# Designing a minibinder against a bacterial dUTP diphosphatase

Target, a bacterial dUTP diphosphatase: MNKFERVSETEYNKVLTSDCTAKNGVICVAPYENIKLPHRATVRSAGYDFFSPISFKLKPGQTIKVPTFVKAQLSHGRVLMLYPRSSYGFKYRMQLDNTVGVVDGDYYNNESNEGHIFIKITNDSKTGKTLEVNVGDAFAQGIIMGYDVTDNDNATAVRTGGIGSTSV

Starting binder: MFEDKNYKFKVTEQILEDKNGKPLRVFGIKAWPAEGSESDYVYMRAFFPLDASEEEIEKIIDEAKEEAIEILKR

Predicted structure:
Amino acid sequence: MNKFERVSETEYNKVLTSDCTAKNGVICVAPYENIKLPHRATVRSAGYDFFSPISFKLKPGQTIKVPTFVKAQLSHGRVLMLYPRSSYGFKYRMQLDNTVGVVDGDYYNNESNEGHIFIKITNDSKTGKTLEVNVGDAFAQGIIMGYDVTDNDNATAVRTGGIGSTSV
Amino acid sequence: MFEDKNYKFKVTEQILEDKNGKPLRVFGIKAWPAEGSESDYVYMRAFFPLDASEEEIEKIIDEAKEEAIEILKR
């Protein structure tokens, strides 16, 4: 089963009270009940739009780690690949700090953060343009893809603990 | 207390804990146009230590209301 879910309200509050993305202790954010799940804009789109739950400005050279408050359950042999919103790449040279995001099936419901997807982006614009994102704006996209392993693959470990994102 | 006749505000408070278990006073500030639907709102959260003064809280809440109005105007 492939599905997007909101993280628990516990994780939502934990991130907001301990995340350093708040400016002077204040953040513009969607209420928990209004967290928007990714969806495809059209019947032939491959990408699921990810919507920012926070409002922010990102000046050239600045980086932000955006909590999406979303987790993804993936069926066996599927991976979620994360990309910038194409218009932001073109206009602002907006980049994910890990180039593209790779969300594995065993990240979902890990012990540290429930599989909470964070998207860390940098405005690498050379033109001096500031990126402005409001709550509810699409700012990234994800594609659920099939993948193969090598013929002699021998990975047999079952992950029971998780590693949460610690970058910021 | 900040007011603007073109906008409405709803302010709530709750106690939450940070990652280290320290309690915080956390305010939710909802702002929307007075002559529009409340569904067209901007929501701000503001975080304070328990020992923050009421004057500091009121100042920051007022600034958050002004920022919310600026976002509503975008």

All structures and binding outcomes described here were predicted by computation, and none was measured in an assay.

## The binder's C-terminal end and first strand

The first variant combined I71L, in the binder's helix, with R74V, at its C-terminus, and was a poorer predicted binder than the starting design, the initial baseline. Leucine still lay against target C28. Valine, however, gave up arginine's salt bridge to target E132 and hydrogen bond to N134, while binder F47 lost its packing on target G25. The share of each replacement was unclear.

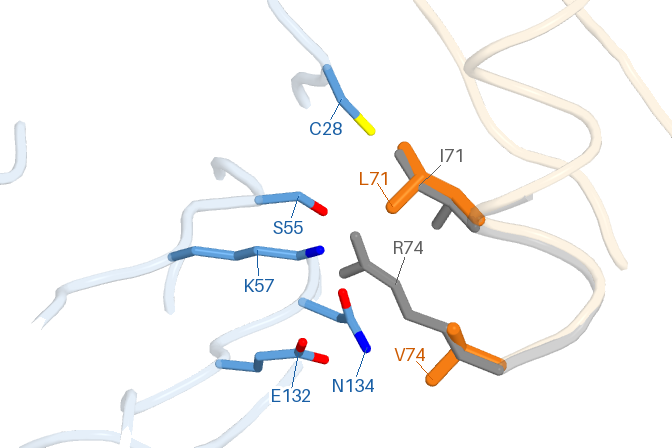
I71L and R74V near target C28, K57, E132 and N134, with old side chains gray, new ones orange and target residues blue. Only one of the repeated predictions is pictured each time, with dashes for its possible hydrogen bonds; the text counts only contacts that most of the models share.

L16N, in the first strand, was computed to be unfavorable. Leucine had rested against target N13 and T17, which asparagine only grazed. Even polar residues offer carbon surfaces, and the larger, nonpolar leucine probably covered them better.

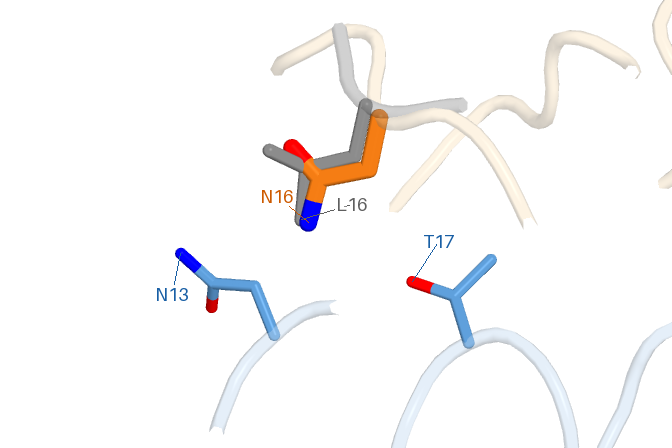
L16N beside target N13 and T17.

Pairing the loop replacement Y41T with R74N left predicted binding about the same. Tyrosine had touched target P31 and hydrogen-bonded to N34, and neither new residue kept a steady contact. The R74 salt bridge thus appeared dispensable, perhaps because arginine also sat near the like charge of target K57.

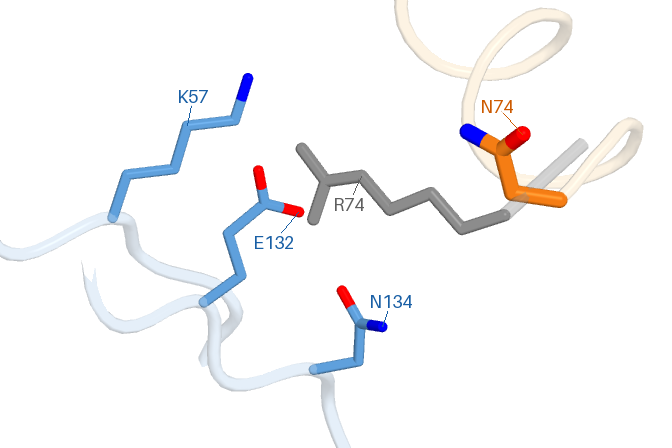
R74N with target K57, E132 and N134.

I71K, in the helix, gave a better predicted binder and became the baseline. Both side chains lay against target C28, so the contacts did not explain the gain. Lysine may have suited a partly exposed site, packing with its carbon chain while its charge reached water.

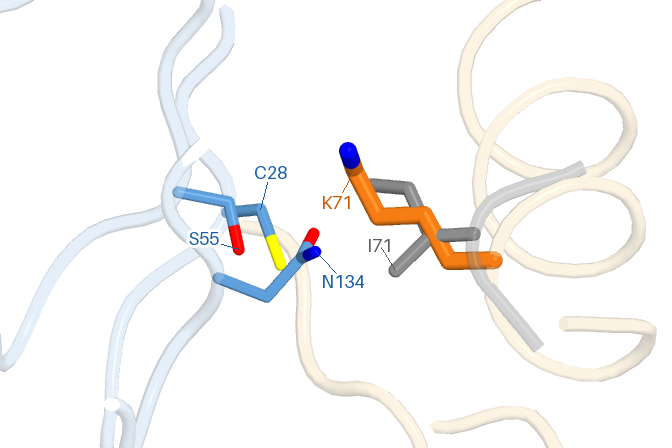
I71K near target C28, S55 and N134.

## The third strand and its surroundings

Y43L and A46W in the third strand, together with K71N, were computed to be strongly unfavorable. No reliable bound arrangement emerged. In the baseline, Y43 had paired its backbone with target V29 and covered V29 and P31, A46 had skimmed G25 and V26, and K71 had met C28. Losing the ring or crowding the strand with tryptophan were both plausible causes.

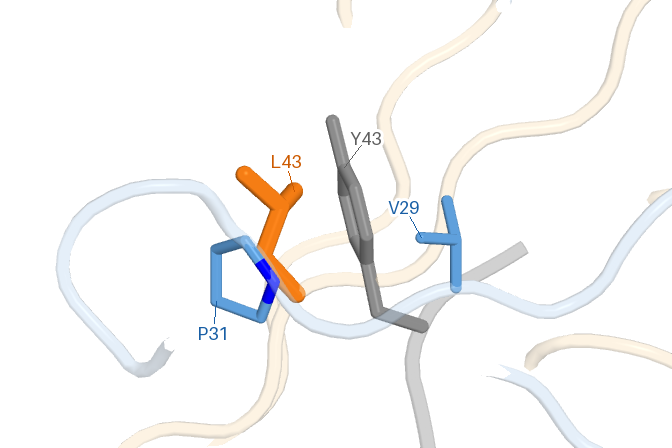
Y43L beside target V29 and P31.

K30R in the second strand and R45L in the third produced a better predicted binder, and both were carried forward. Arginine 30 just reached the target's acidic E33, whereas lysine had made no steady contact. Leucine 45 gave up a hydrogen bond to target N13 but kept the backbone pairing with I27 and the packing on V29. A nonpolar side chain plausibly suited those neighbors, although neither replacement was tested alone.

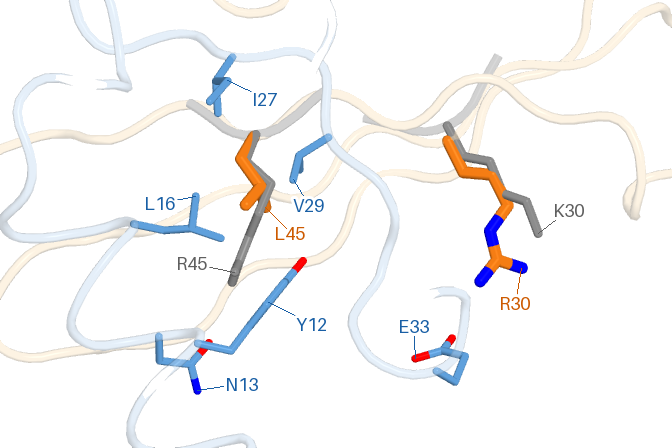
R45L and K30R with target N13, I27, V29 and E33.

E63L, in the helix, was computed to be neutral and was not kept. Neither glutamate nor leucine touched the target consistently in this background.

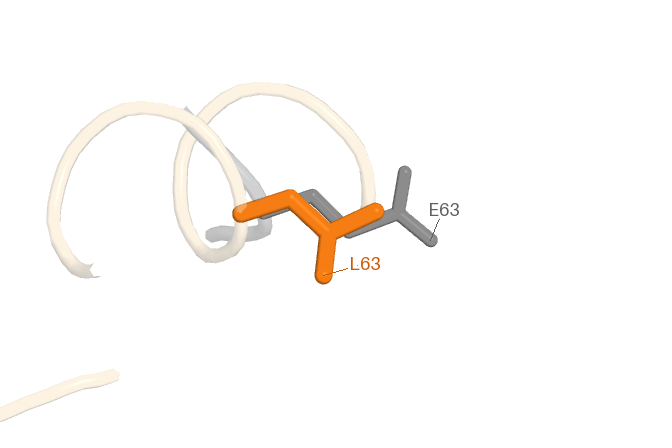
E63L, with no target residue close enough to draw.

The variant with Y41W and the third-strand replacement M44S was a poorer predicted binder. Tryptophan lost tyrosine's contacts with target P31 and N34, and serine only brushed V26, I27 and C28, where methionine had packed against C28. Because the Y41T variant had tolerated the same losses at position 41, the shortened side chain at 44 was the likelier cause.

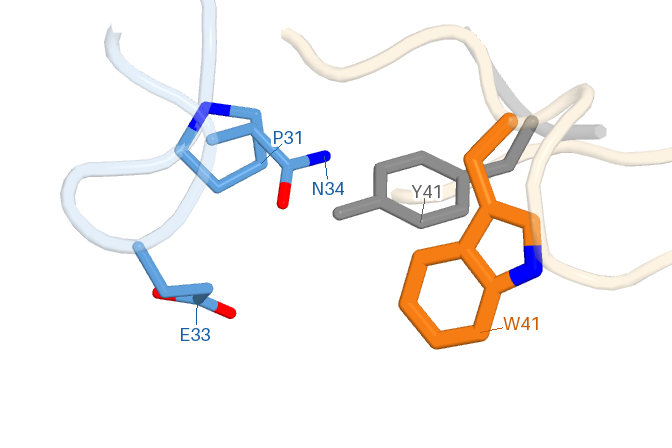
Y41W near target P31, E33 and N34.

V42A with A46L, both in the third strand, made a far poorer predicted binder. The model could not place it on the target with confidence. Binder V42 had lightly touched target C28, and A46 had grazed G25 and V26. Both variants that enlarged position 46 fared badly, hinting at little room there, but each carried other replacements.

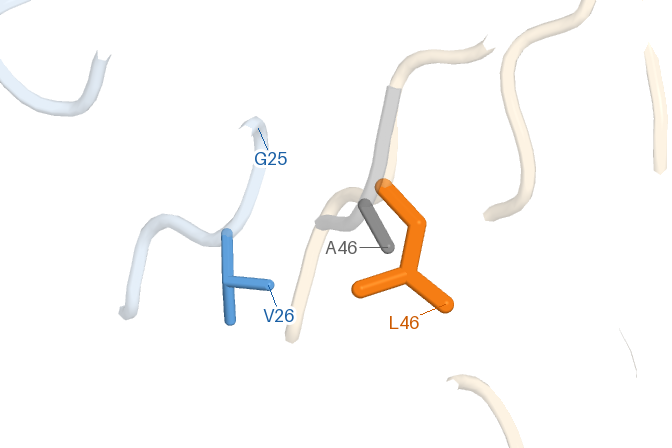
A46L beside target G25 and V26.

Y43I alone was computed to be strongly unfavorable. The binding arrangement became uncertain, so the pairing with target V29 and the packing on P31 could no longer be assumed. Isoleucine is hydrophobic and generally favors strands, which suggested that the site needed something more specific, probably tyrosine's broad ring and reach.

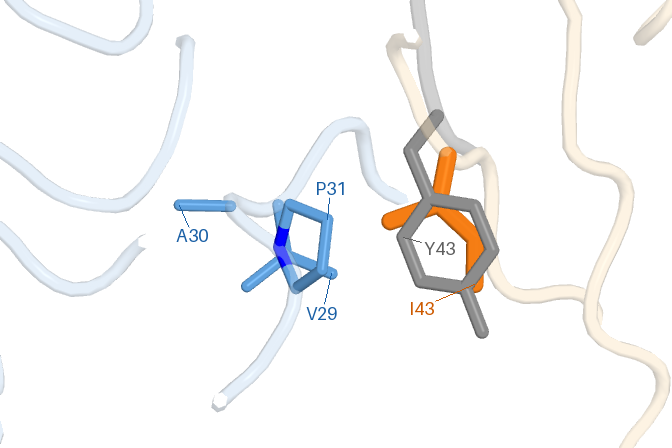
Y43I with target V29, A30 and P31.

Y43H, combined with A64E and K71R in the helix, also yielded a far poorer predicted binder. Histidine preserved the backbone pairing and the contact with target P31, and hydrogen-bonded to the V29 backbone, but no longer packed on V29. Glutamate pressed against the nonpolar target V26, which alanine had only skimmed, and arginine stayed on C28. Either the smaller ring or a charge beside valine could have been costly.

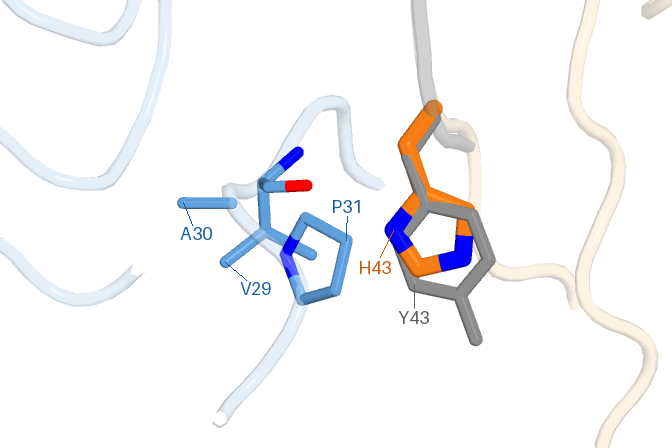
Y43H with target V29, A30 and P31.

## The two ends of the strand pairing

D18N in the first strand and Y41F in the loop were together computed to be favorable, and entered the baseline. Asparagine added target S18 to aspartate's contact with T17. Nearby, binder K19 gained packing on target K14, while binder E17 lost its backbone hydrogen bond to T17. Phenylalanine kept the ring on target P31 without the hydrogen bond to N34, suggesting that the hydroxyl was unnecessary. The gain could not be assigned to either replacement.

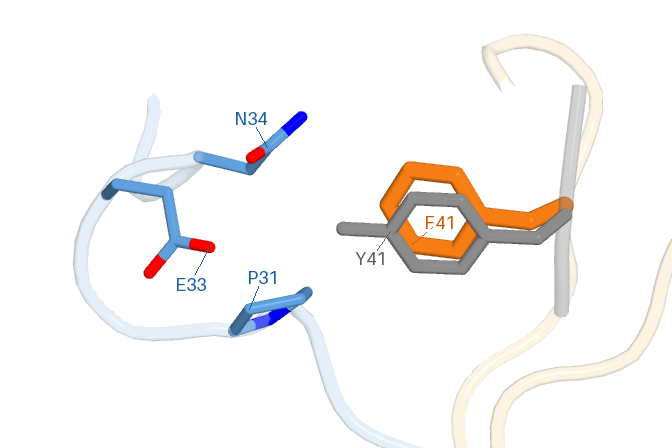
Y41F near target P31, E33 and N34.

Y43V plus L45F gave a much poorer predicted binder. No dependable complex was modelled, whereas the original residues had paired with target V29 and I27, respectively, and both had covered V29. Given the Y43I result, losing tyrosine may have been enough, so little could be concluded about phenylalanine at 45.

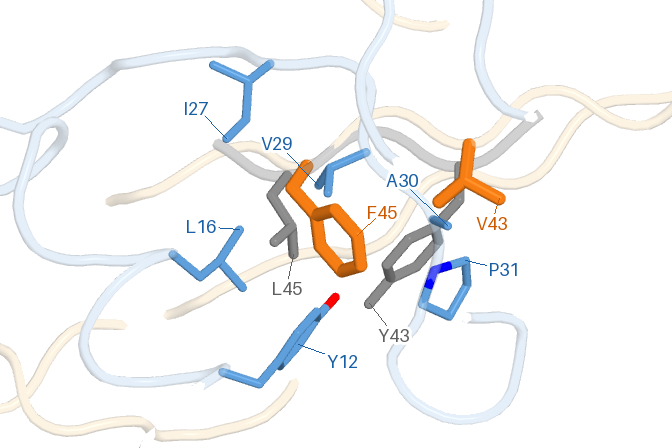
L45F and Y43V near target L16, I27, V29 and P31.

E17D in the first strand and F47W in the third were computed to be unfavorable. Aspartate 17 formed a backbone hydrogen bond to target T17. Tryptophan kept the backbone pairing with target G25 and the contact with I27, but left L16 and T17 for C20 and N24 through V26, also hydrogen-bonding to the K23 backbone. Other contacts appeared nearby, yet binder N18 and K19 lost interactions with target K14, T17 and S18. The bulkier ring may have shifted the interface, a reminder that new contacts can displace useful ones.

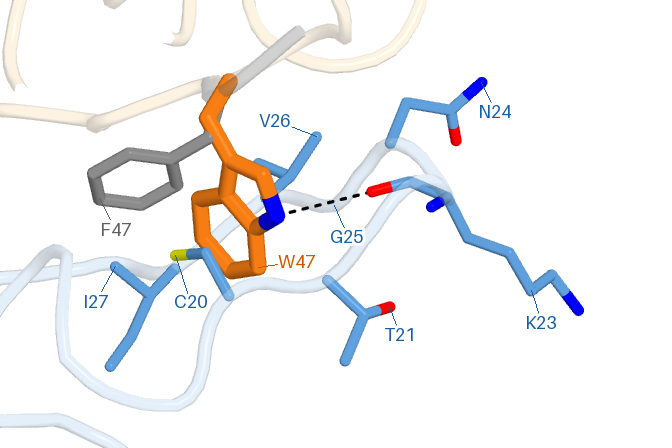
F47W among target C20, K23, N24, G25, V26 and I27.

F47L made no clear difference to predicted binding, and phenylalanine stayed. Leucine retained target T17 and the G25 backbone pairing but lost L16 and I27. Binder L45 picked up target L16, possibly compensating, so an aromatic ring did not seem essential at 47.

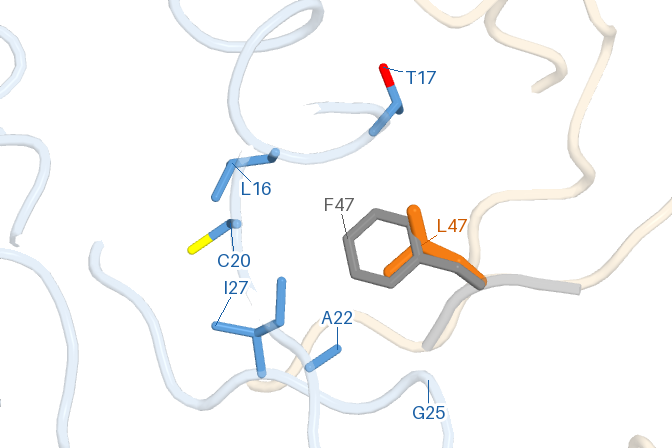
F47L with target L16, T17, G25 and I27.

## The helix face and neighboring strands

A variant carrying M1S at the N-terminus, F48A in the third strand and E63L in the helix was a better predicted binder and became the baseline. Positions 1 and 48 had no steady target contact before or after. Leucine 63 now lay against target N24 and V26, and binder M44, L45 and I60 gained packing on target I27, L16 and G25, respectively. Since E63L alone had been neutral earlier, its value may have depended on context, perhaps on the smaller residue at 48 letting the helix settle closer.

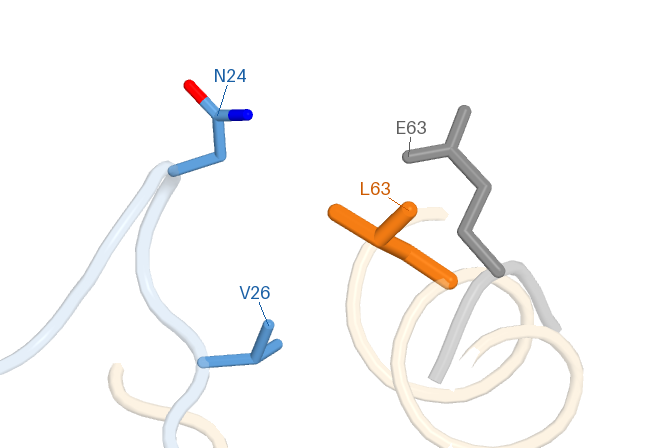
E63L beside target N24 and V26.

N18D, R30E and F47H, one in each of the first three strands, were computed to be strongly unfavorable. Aspartate 18 lost target S18 and only brushed T17. The charge reversal at 30 removed the salt bridge that arginine by then made with target E33. Histidine kept the G25 backbone pairing but shed the packing on target L16, T17, A22 and I27. Binder K19 and L45 also lost contacts with target S18 and V29, respectively. Any of these losses could have contributed.

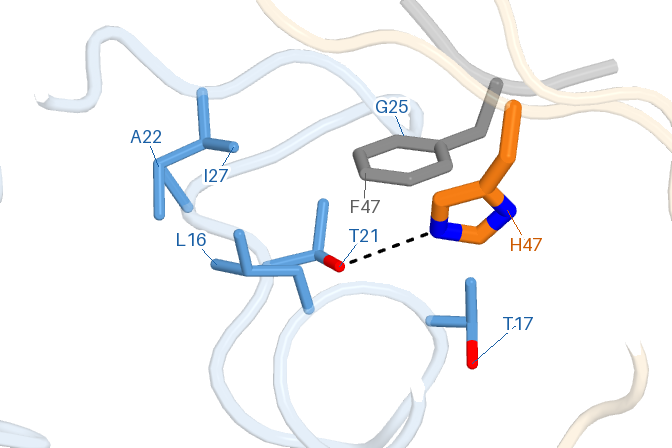
F47H near target L16, T17, A22, G25 and I27.

L16D in the first strand, L24I in the second and L63F in the helix gave a poorer predicted binder. Isoleucine kept the contact with target T17, phenylalanine kept N24 and V26, and binder A64 gained packing on V26. Aspartate lost target N13, however, and binder N18 lost T17. As with L16N, a short polar residue at 16 was the likely weakness, though it was not isolated here.

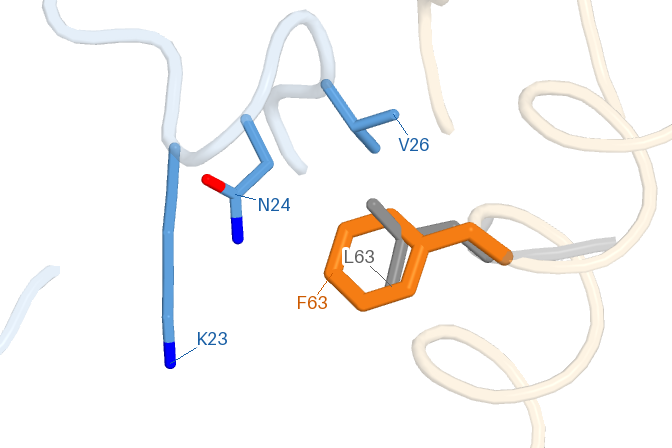
L63F beside target K23, N24 and V26.

## What the target wants from a binder

The best design carried M1S, D18N, K30R, Y41F, R45L, F48A, E63L and I71K. It was a far better predicted binder than the start, with a confidently modelled interface.

Final sequence: SFEDKNYKFKVTEQILENKNGKPLRVFGIRAWPAEGSESDFVYMLAFAPLDASEEEIEKIIDLAKEEAIEKLKR

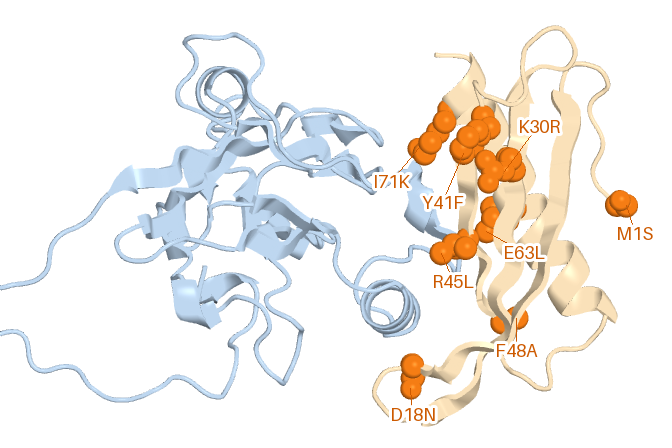
The final complex, with the target pale blue, the binder pale orange and side chains that differ from the start as orange spheres.

The predictions favored a central strand whose binder positions 43, 45 and 47 paired with the backbone of target V29, I27 and G25. Tyrosine at 43 had the strongest support, as every variant without it fared far worse. Nonpolar side chains suited the rest of this strand: methionine at 44, leucine at 45, and phenylalanine or leucine at 47.

Around that core, the predictions favored binder L16 against target N13 and T17, and K71 beside C28. Support for binder N18 near target S18, R30 opposite E33, F41 on P31 and L63 over N24 and V26 came only from combined replacements. The salt bridge from binder R74 seemed optional.

The predictions argued most directly against replacing Y43 or putting a short polar residue at 16. More tentatively, they disfavored bulk at 46, serine at 44, tryptophan or histidine at 47, and acidic residues at 30 or 64.